Side-chain substitutions in a minibinder for a Bacillaceae synthase

The site on this putative 2-succinyl-6-hydroxy-2,4-cyclohexadiene-1-carboxylate synthase from Bacillaceae poses a mixed chemical problem. Nonpolar loops lie among helices rich in charged side chains, so a binder must cover hydrophobic surface while accommodating both acids and bases. All structures and rankings here come from prediction, not measurement.

Target sequence: MNIVSKDVTYAVEITGNGEPFVLLHGFTGNRDTWNFLIPLLRDRYTMIMVDIIGHGMSVSPADHRRYGMERVSEDIKYILDELHFPKAHILGYSMGGRLGLGFACLYPEYVDTLILESASPGLLTEEERETRRQNDRKLAERILEKGMEAFVDQWENIPLFESQKRLSAKTRSAIREQRMANVPAGLYNSLLGMGTGSQASYWEDLKNLDFPVLLVTGELDPKFCEIADSMKKKLKQAEWKIINDAGHAIHVEDGEKFGKIISEFLKRNRRRN

Starting binder: MRRRERLMRDAARLLELLRRFRSGEGNPSDSVEFQRLAARMSNSSRARRALRRFAEDMDGDDLFFFLLFFMD

Computed backbone of the complex, before any changes:
Amino acid sequence: MNIVSKDVTYAVEITGNGEPFVLLHGFTGNRDTWNFLIPLLRDRYTMIMVDIIGHGMSVSPADHRRYGMERVSEDIKYILDELHFPKAHILGYSMGGRLGLGFACLYPEYVDTLILESASPGLLTEEERETRRQNDRKLAERILEKGMEAFVDQWENIPLFESQKRLSAKTRSAIREQRMANVPAGLYNSLLGMGTGSQASYWEDLKNLDFPVLLVTGELDPKFCEIADSMKKKLKQAEWKIINDAGHAIHVEDGEKFGKIISEFLKRNRRRN
Amino acid sequence: MRRRERLMRDAARLLELLRRFRSGEGNPSDSVEFQRLAARMSNSSRARRALRRFAEDMDGDDLFFFLLFFMD
């Protein structure tokens, strides 16, 4: 279905019945990332799978400032309000994890639990953020210059995704097709407006989160394992699971174990109402 | 060993790992090594300058992915 937040139309899939559960994909993804979880979760959760601004079938406004983390967090709040859900569980992968965490910091009263797959709170210093913004601009300009096919050829082969080369040709093709289904202008503005250097750091906010948090990282992703270790030390109610022999995108590399871990965490933290 | 010599060795190793990824010779252990080296070097402007010196012979695509990964 479509949900209009101010000037942005979000493509949202809502399925299942039970406690609300928002699922947020990564950069170059879309809401179909989470389809494999539907059979596991639909009997106990109302799954709200969102095409994030600039991705999938959601609108890609021309002004990158509309993609700012605070603005998109407000859109997530609006989506929950329109659906009459005062609280939800939140899952975010990578970029979607940064959004989920940002949302949880700005609107903690909307959060039952937070699940972060291979995600960070952002960059601590302004120097780090400025440098990242410069590099994100170069990446964004290259997307427009080279087009989607050339960009995806390069993107799928960065070291972060090296462990995905072991996946079946069918699985790798499905991942590629999902990336190719995006519009260059949307990915461009996503990098400029909500890239890691274009958001505030949420490192100092972690100590204030009063709900359960699950951190999930892959053994073959040491950067994000280090980030998760540091986050766990600051969070009040954190669990951290490291998935053996998985890289950055755990949900594609070991979807069965990922789904089991998510389901068990949600079950332990169900509302008693 | 001196900090400068280690930085130059690490930069050379990172570039070799990138070559392995591009040629399809990479493996998950290579990716873990790359990420650890990159994290160590990304915390130093000296390391970043050393990488640019090595990268002068790289094509723009390799340098681009290298910089993207570092600046996290």

The binder has 72 residues, so all higher numbers belong to the target. Initially, binder helix 2 lies against Pro159, Leu220 and Pro222, while helix 4 covers Leu139, Trp155 and Ile158. Each trial modifies the incumbent, the best design so far, and is compared with it.

The first trial, R36S in helix 2, ranks lower. Arg36 rests against Pro222, whereas the serine variant has no reliable modelled pose. Serine is probably too short to cover the proline ring as arginine's long stem does.

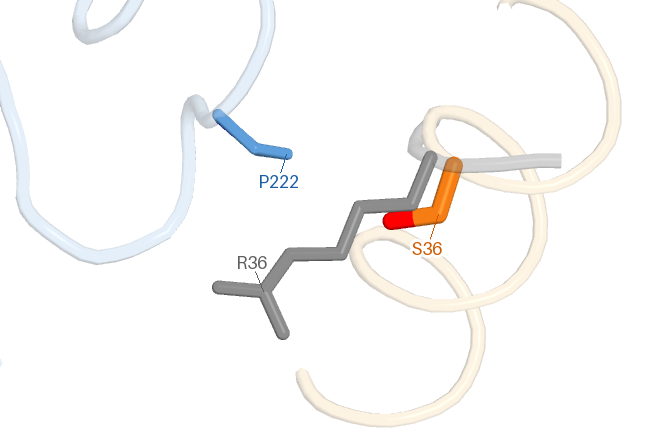
R36S near target Pro222, with the old side chain gray, the new one orange and target residues blue. Dashes in these pictures mark polar contacts in a single prediction; the text follows the consensus of the predictions, so the two can differ.

F69K, in helix 4, reduces predicted binding. Phe69 only grazes Lys223, yet with lysine the binder cannot be placed with confidence. That light contact explains little, although a new positive charge near Lys223 or poorer packing within the binder could contribute.

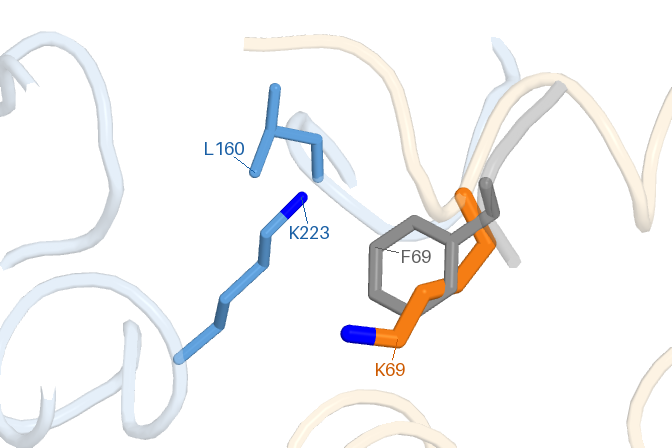
F69K with target Leu160 and Lys223.

With D61W in helix 4, predicted binding is essentially unchanged. Asp61 forms a salt bridge with Arg142 and a hydrogen bond with Gln154, and tryptophan lies against both instead. Packing apparently compensates for the lost polar bonds, and the starting design remains the incumbent.

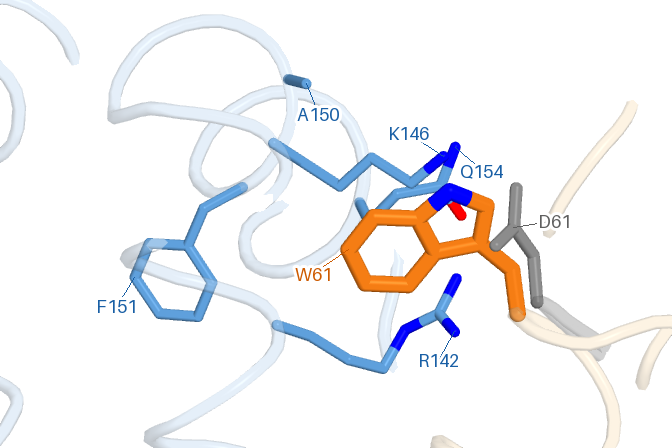
D61W with target Arg142, Phe151 and Gln154.

P28L, in helix 2, ranks higher and is carried forward. Leucine contacts Ser163, Arg166 and Leu220, as proline does. Elsewhere, Ala39 now meets Lys223, and Arg48 forms a salt bridge with Glu128. A larger hydrophobic group may fill the space beside Leu220 better, or replacing proline may let the binder settle differently.

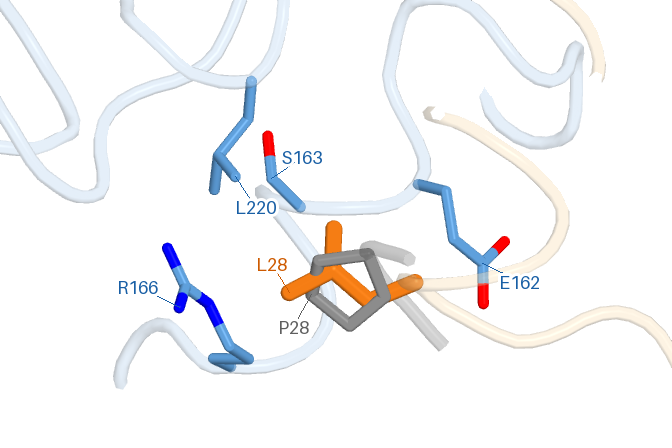
P28L with target Ser163, Arg166 and Leu220.

A55M, in helix 3, leaves the ranking about the same and is not kept. Alanine has no persistent target contact, and methionine just brushes Asn135, probably burying too little surface to matter.

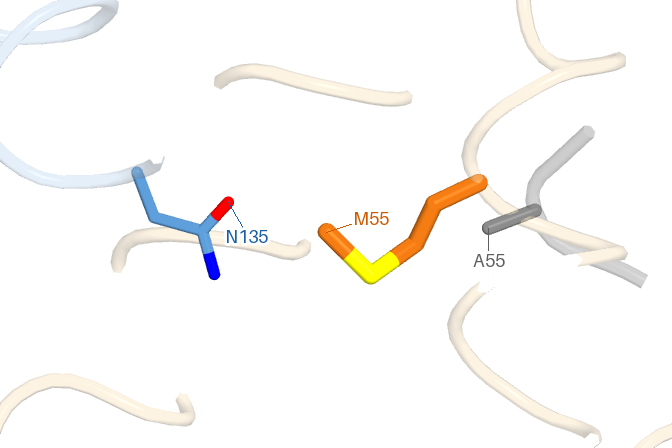
A55M with target Asn135.

F64W, in helix 4, has a neutral effect on predicted binding. In this incumbent Phe64 packs against Gln154, whereas tryptophan lies on Asn135 and Leu139. The larger ring seems to trade one patch for another, and phenylalanine stays.

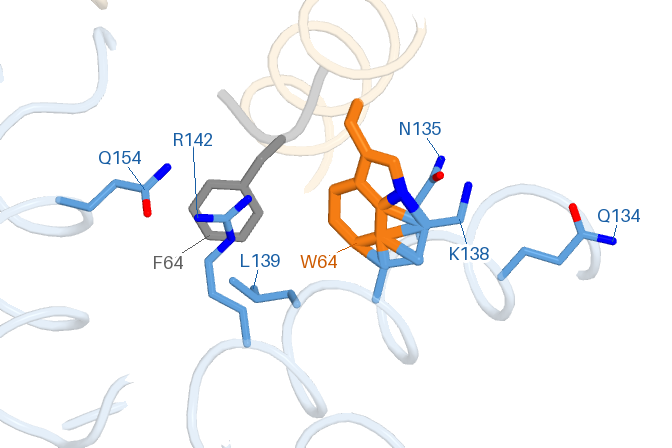
F64W with target Asn135, Leu139 and Gln154.

The ranking is also unchanged for R52S in helix 3, which is set aside. Arginine's marginal contact with Thr131 disappears with serine, suggesting that it contributes little.

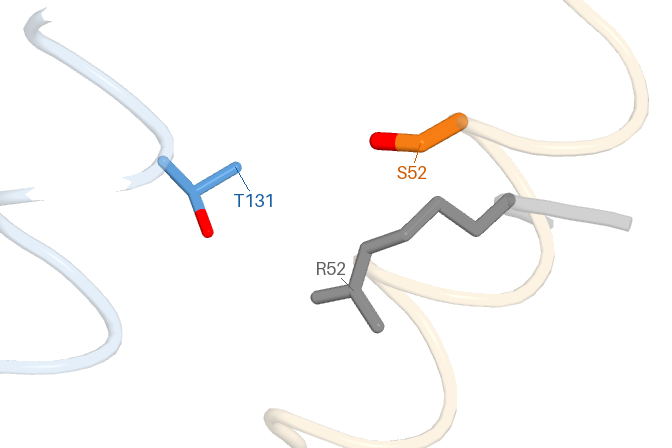
R52S with target Thr131.

Together, R36K and F70Y reduce predicted binding. Lysine preserves the contact of Arg36 with Pro222. In helix 4, Phe70 skims Lys223, while tyrosine makes a backbone hydrogen bond with it. These contacts do not account for the decline, and neither substitution can be singled out.

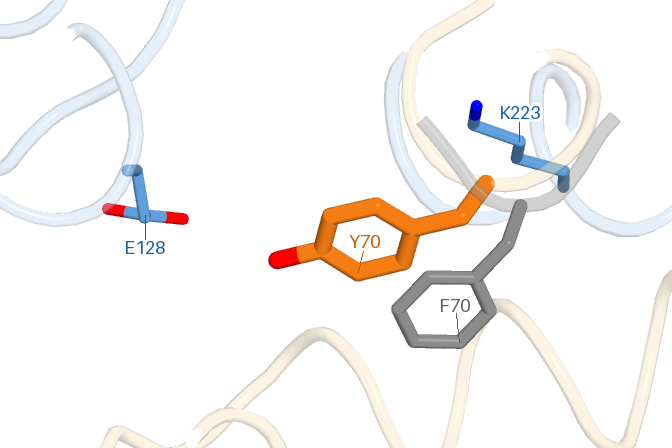
F70Y with target Glu128 and Lys223.

The combination of L28I, A39V, R52Q and M71A ranks higher and becomes the incumbent. Ile28 retains leucine's partners and adds Glu162, while Val39 in helix 2 keeps alanine's contact with Lys223. Gln52 no longer touches Thr131. In the terminal loop, Met71 grazes Glu128, Thr131, Arg132 and Lys223, but alanine grazes only Arg132. The Arg48 salt bridge to Glu128 is lost. Closer packing by the branched side chains is a plausible benefit, though no substitution is isolated.

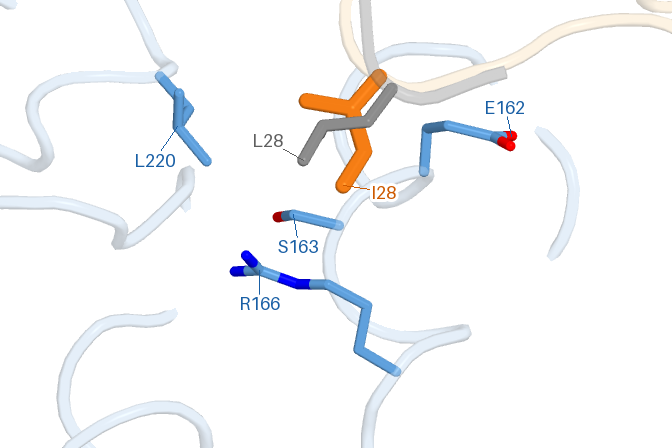
L28I with target Glu162, Ser163, Arg166 and Leu220.

A design carrying F21W, N27P, F64Y and F65D ranks far lower. In the incumbent, Phe21 in helix 1 covers Pro159 and Glu162, and loop residue Asn27 brushes Glu162. Phe64 packs against Leu139, Arg142 and Gln154, with Phe65 lightly touching Asn157. The variant yields no dependable pose. Placing a charge among the hydrophobic residues of helix 4 could be costly, as could a constraining proline or the altered rings, but their effects cannot be separated.

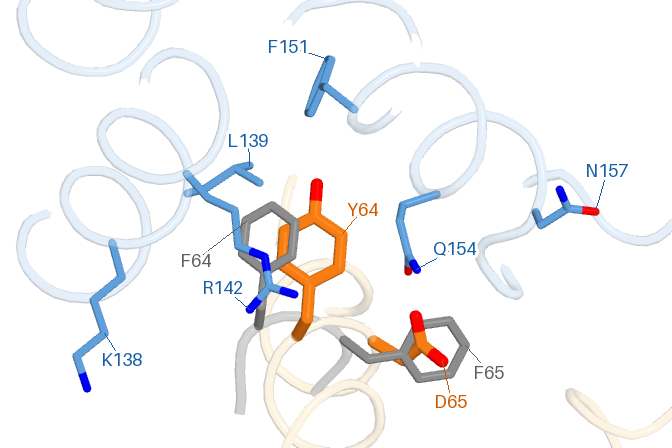
F64Y and F65D with target Leu139, Arg142, Gln154 and Asn157.

L63Q and L67I, both in helix 4, improve predicted binding and are retained. Gln63 skims Lys138 as leucine does. Ile67 keeps leucine's contact with Asn135 and also packs against Lys138, and the Arg48 salt bridge to Glu128 returns. Glutamine may suit the polar edge while isoleucine covers the lysine's nonpolar stem, but the gain belongs to the pair.

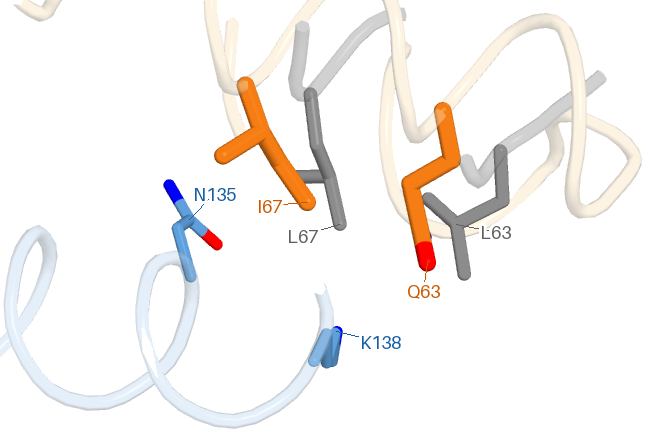
L67I and L63Q with target Asn135 and Lys138.

Predicted binding is reduced by F34I with R48D. Isoleucine keeps the contact of Phe34 with Pro159, although Ser31, also in helix 2, stops packing against Glu162. In helix 3, aspartate replaces the Arg48 salt bridge with a negative charge close to Glu128. Repulsion is a likely cause, though F34I may contribute.

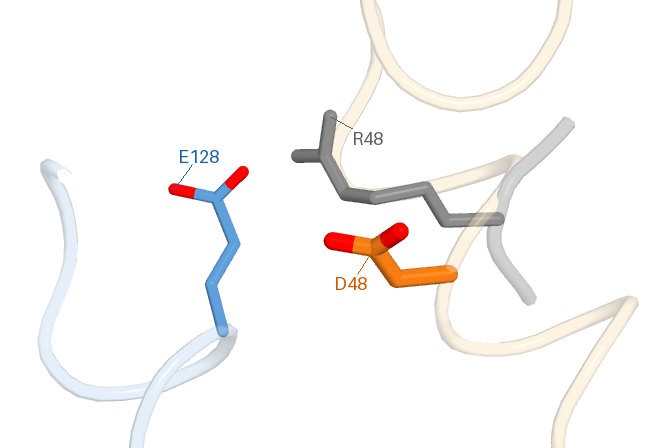
R48D with target Glu128.

L68A, in helix 4, ranks level with the incumbent and is not adopted. Leucine contacts Leu139, Trp155 and Ile158, and alanine gives up Leu139. Asp72 also loses Phe224. Meanwhile Phe64 reaches Trp155, Phe65 packs against Asn157, and Ser45 hydrogen-bonds to Glu127. These adjustments may offset the smaller side chain.

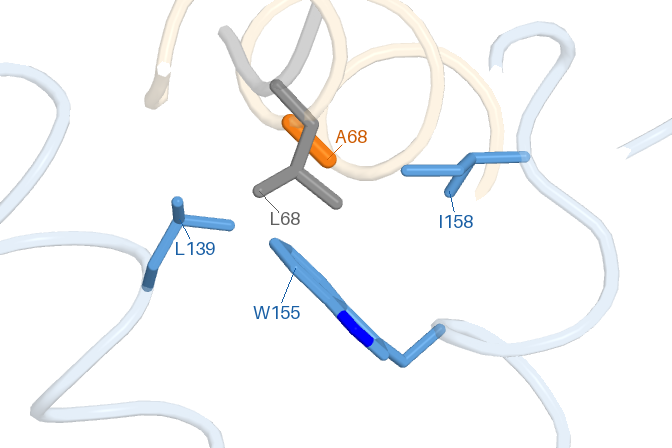
L68A with target Leu139, Trp155 and Ile158.

Predicted binding improves with Q35Y in helix 2, which is carried forward. Glutamine hydrogen-bonds to the Leu220 backbone and contacts Asp221 and Pro222. Tyrosine instead bonds to the Leu160 backbone and packs against Pro159, Leu160, Pro222 and Lys223. Phe69 gains Ile158 and Pro159, while Phe34 leaves Pro159 and Phe70 loses a backbone hydrogen bond with Arg132. Tyrosine probably suits this position because its ring spans two nonpolar loops while its hydroxyl supplies a polar anchor.

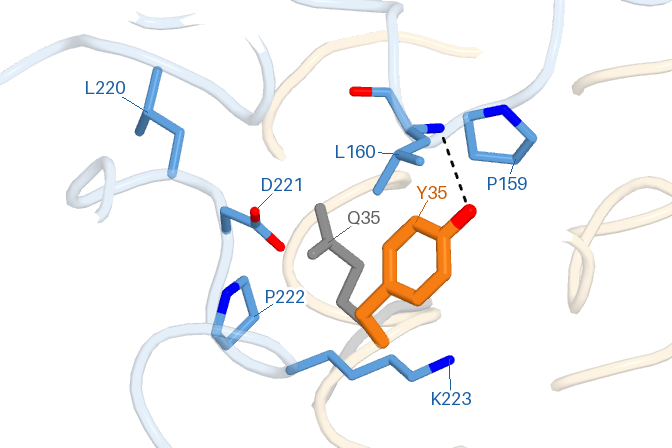
Q35Y with target Pro159, Leu160, Leu220 and Pro222.

The pair L68M and D72N ranks lower. Methionine keeps leucine's partners and adds Gln154, and Phe70 regains its bond with Arg132. Terminal Asp72 forms salt bridges with Arg132 and Lys223 and touches Phe224, whereas asparagine contacts Leu160 and makes a backbone hydrogen bond with Lys223. Since position 68 tolerates alanine, the lost charge is the likelier cause, though it is not tested alone.

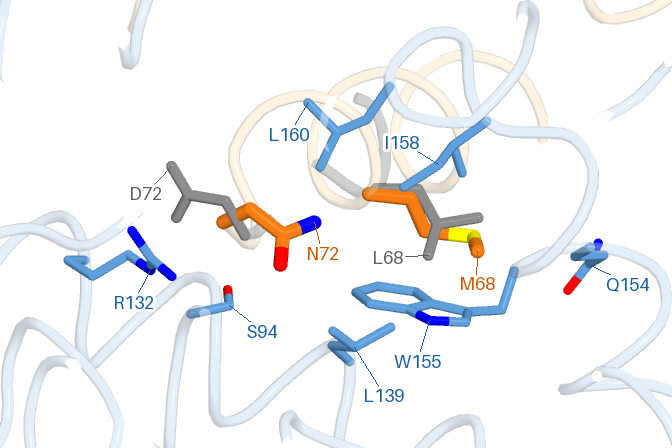
D72N and L68M with target Arg132, Leu139, Trp155 and Leu160.

D61E with F70L ranks higher and replaces the incumbent. By this stage Asp61 only grazes Arg142, and glutamate restores a salt bridge, plausibly through its longer reach. Leu70 brushes Arg132 and Lys223 much as phenylalanine does. Tyr35 loses its contact with Lys223, and Phe64 its contact with Gln154. The salt bridge may explain the gain, but F70L could share in it.

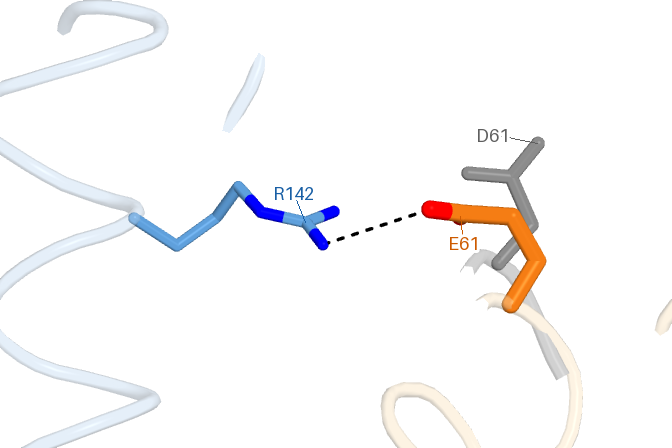
D61E with target Arg142.

This design is the best overall, ranking far above the start with a confidently predicted interface. It carries P28I, Q35Y, A39V, R52Q, D61E, L63Q, L67I, F70L and M71A.

Final binder: MRRRERLMRDAARLLELLRRFRSGEGNISDSVEFYRLAVRMSNSSRARRALQRFAEDMDGEDQFFFILFLAD

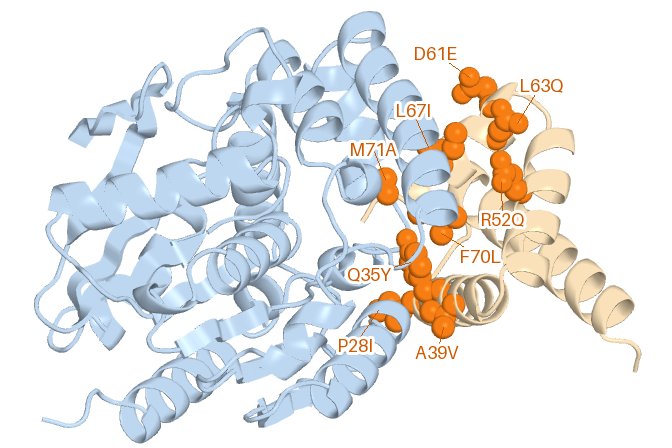
The final complex, with the target pale blue, the binder pale orange and side chains that differ from the start as orange spheres.

The predictions favor a binder that covers the target's nonpolar loops and matches the surrounding charges. In helix 2, this means a branched hydrophobic residue at 28 beside Leu220, tyrosine at 35 between Leu160 and Pro222, and arginine at 36. Phe21, Ser31, Val32 and Val39 complete that face. In helix 4, the preferred design has aromatic rings at 64, 65 and 69, with Ile67 and Leu68, covering the surface from Asn135 to Pro159. Position 68 tolerates a smaller side chain, and 52 and 55 appear to matter little.

Around this core, the favored designs pair Arg48 with Glu128, Glu61 with Arg142, and Asp72 with Lys223, although each preference rests on combined substitutions. The predictions argue against serine at 36 and lysine at 69. Less certainly, they also disfavor an acid at 48 or 65 and the loss of the acidic side chain at 72.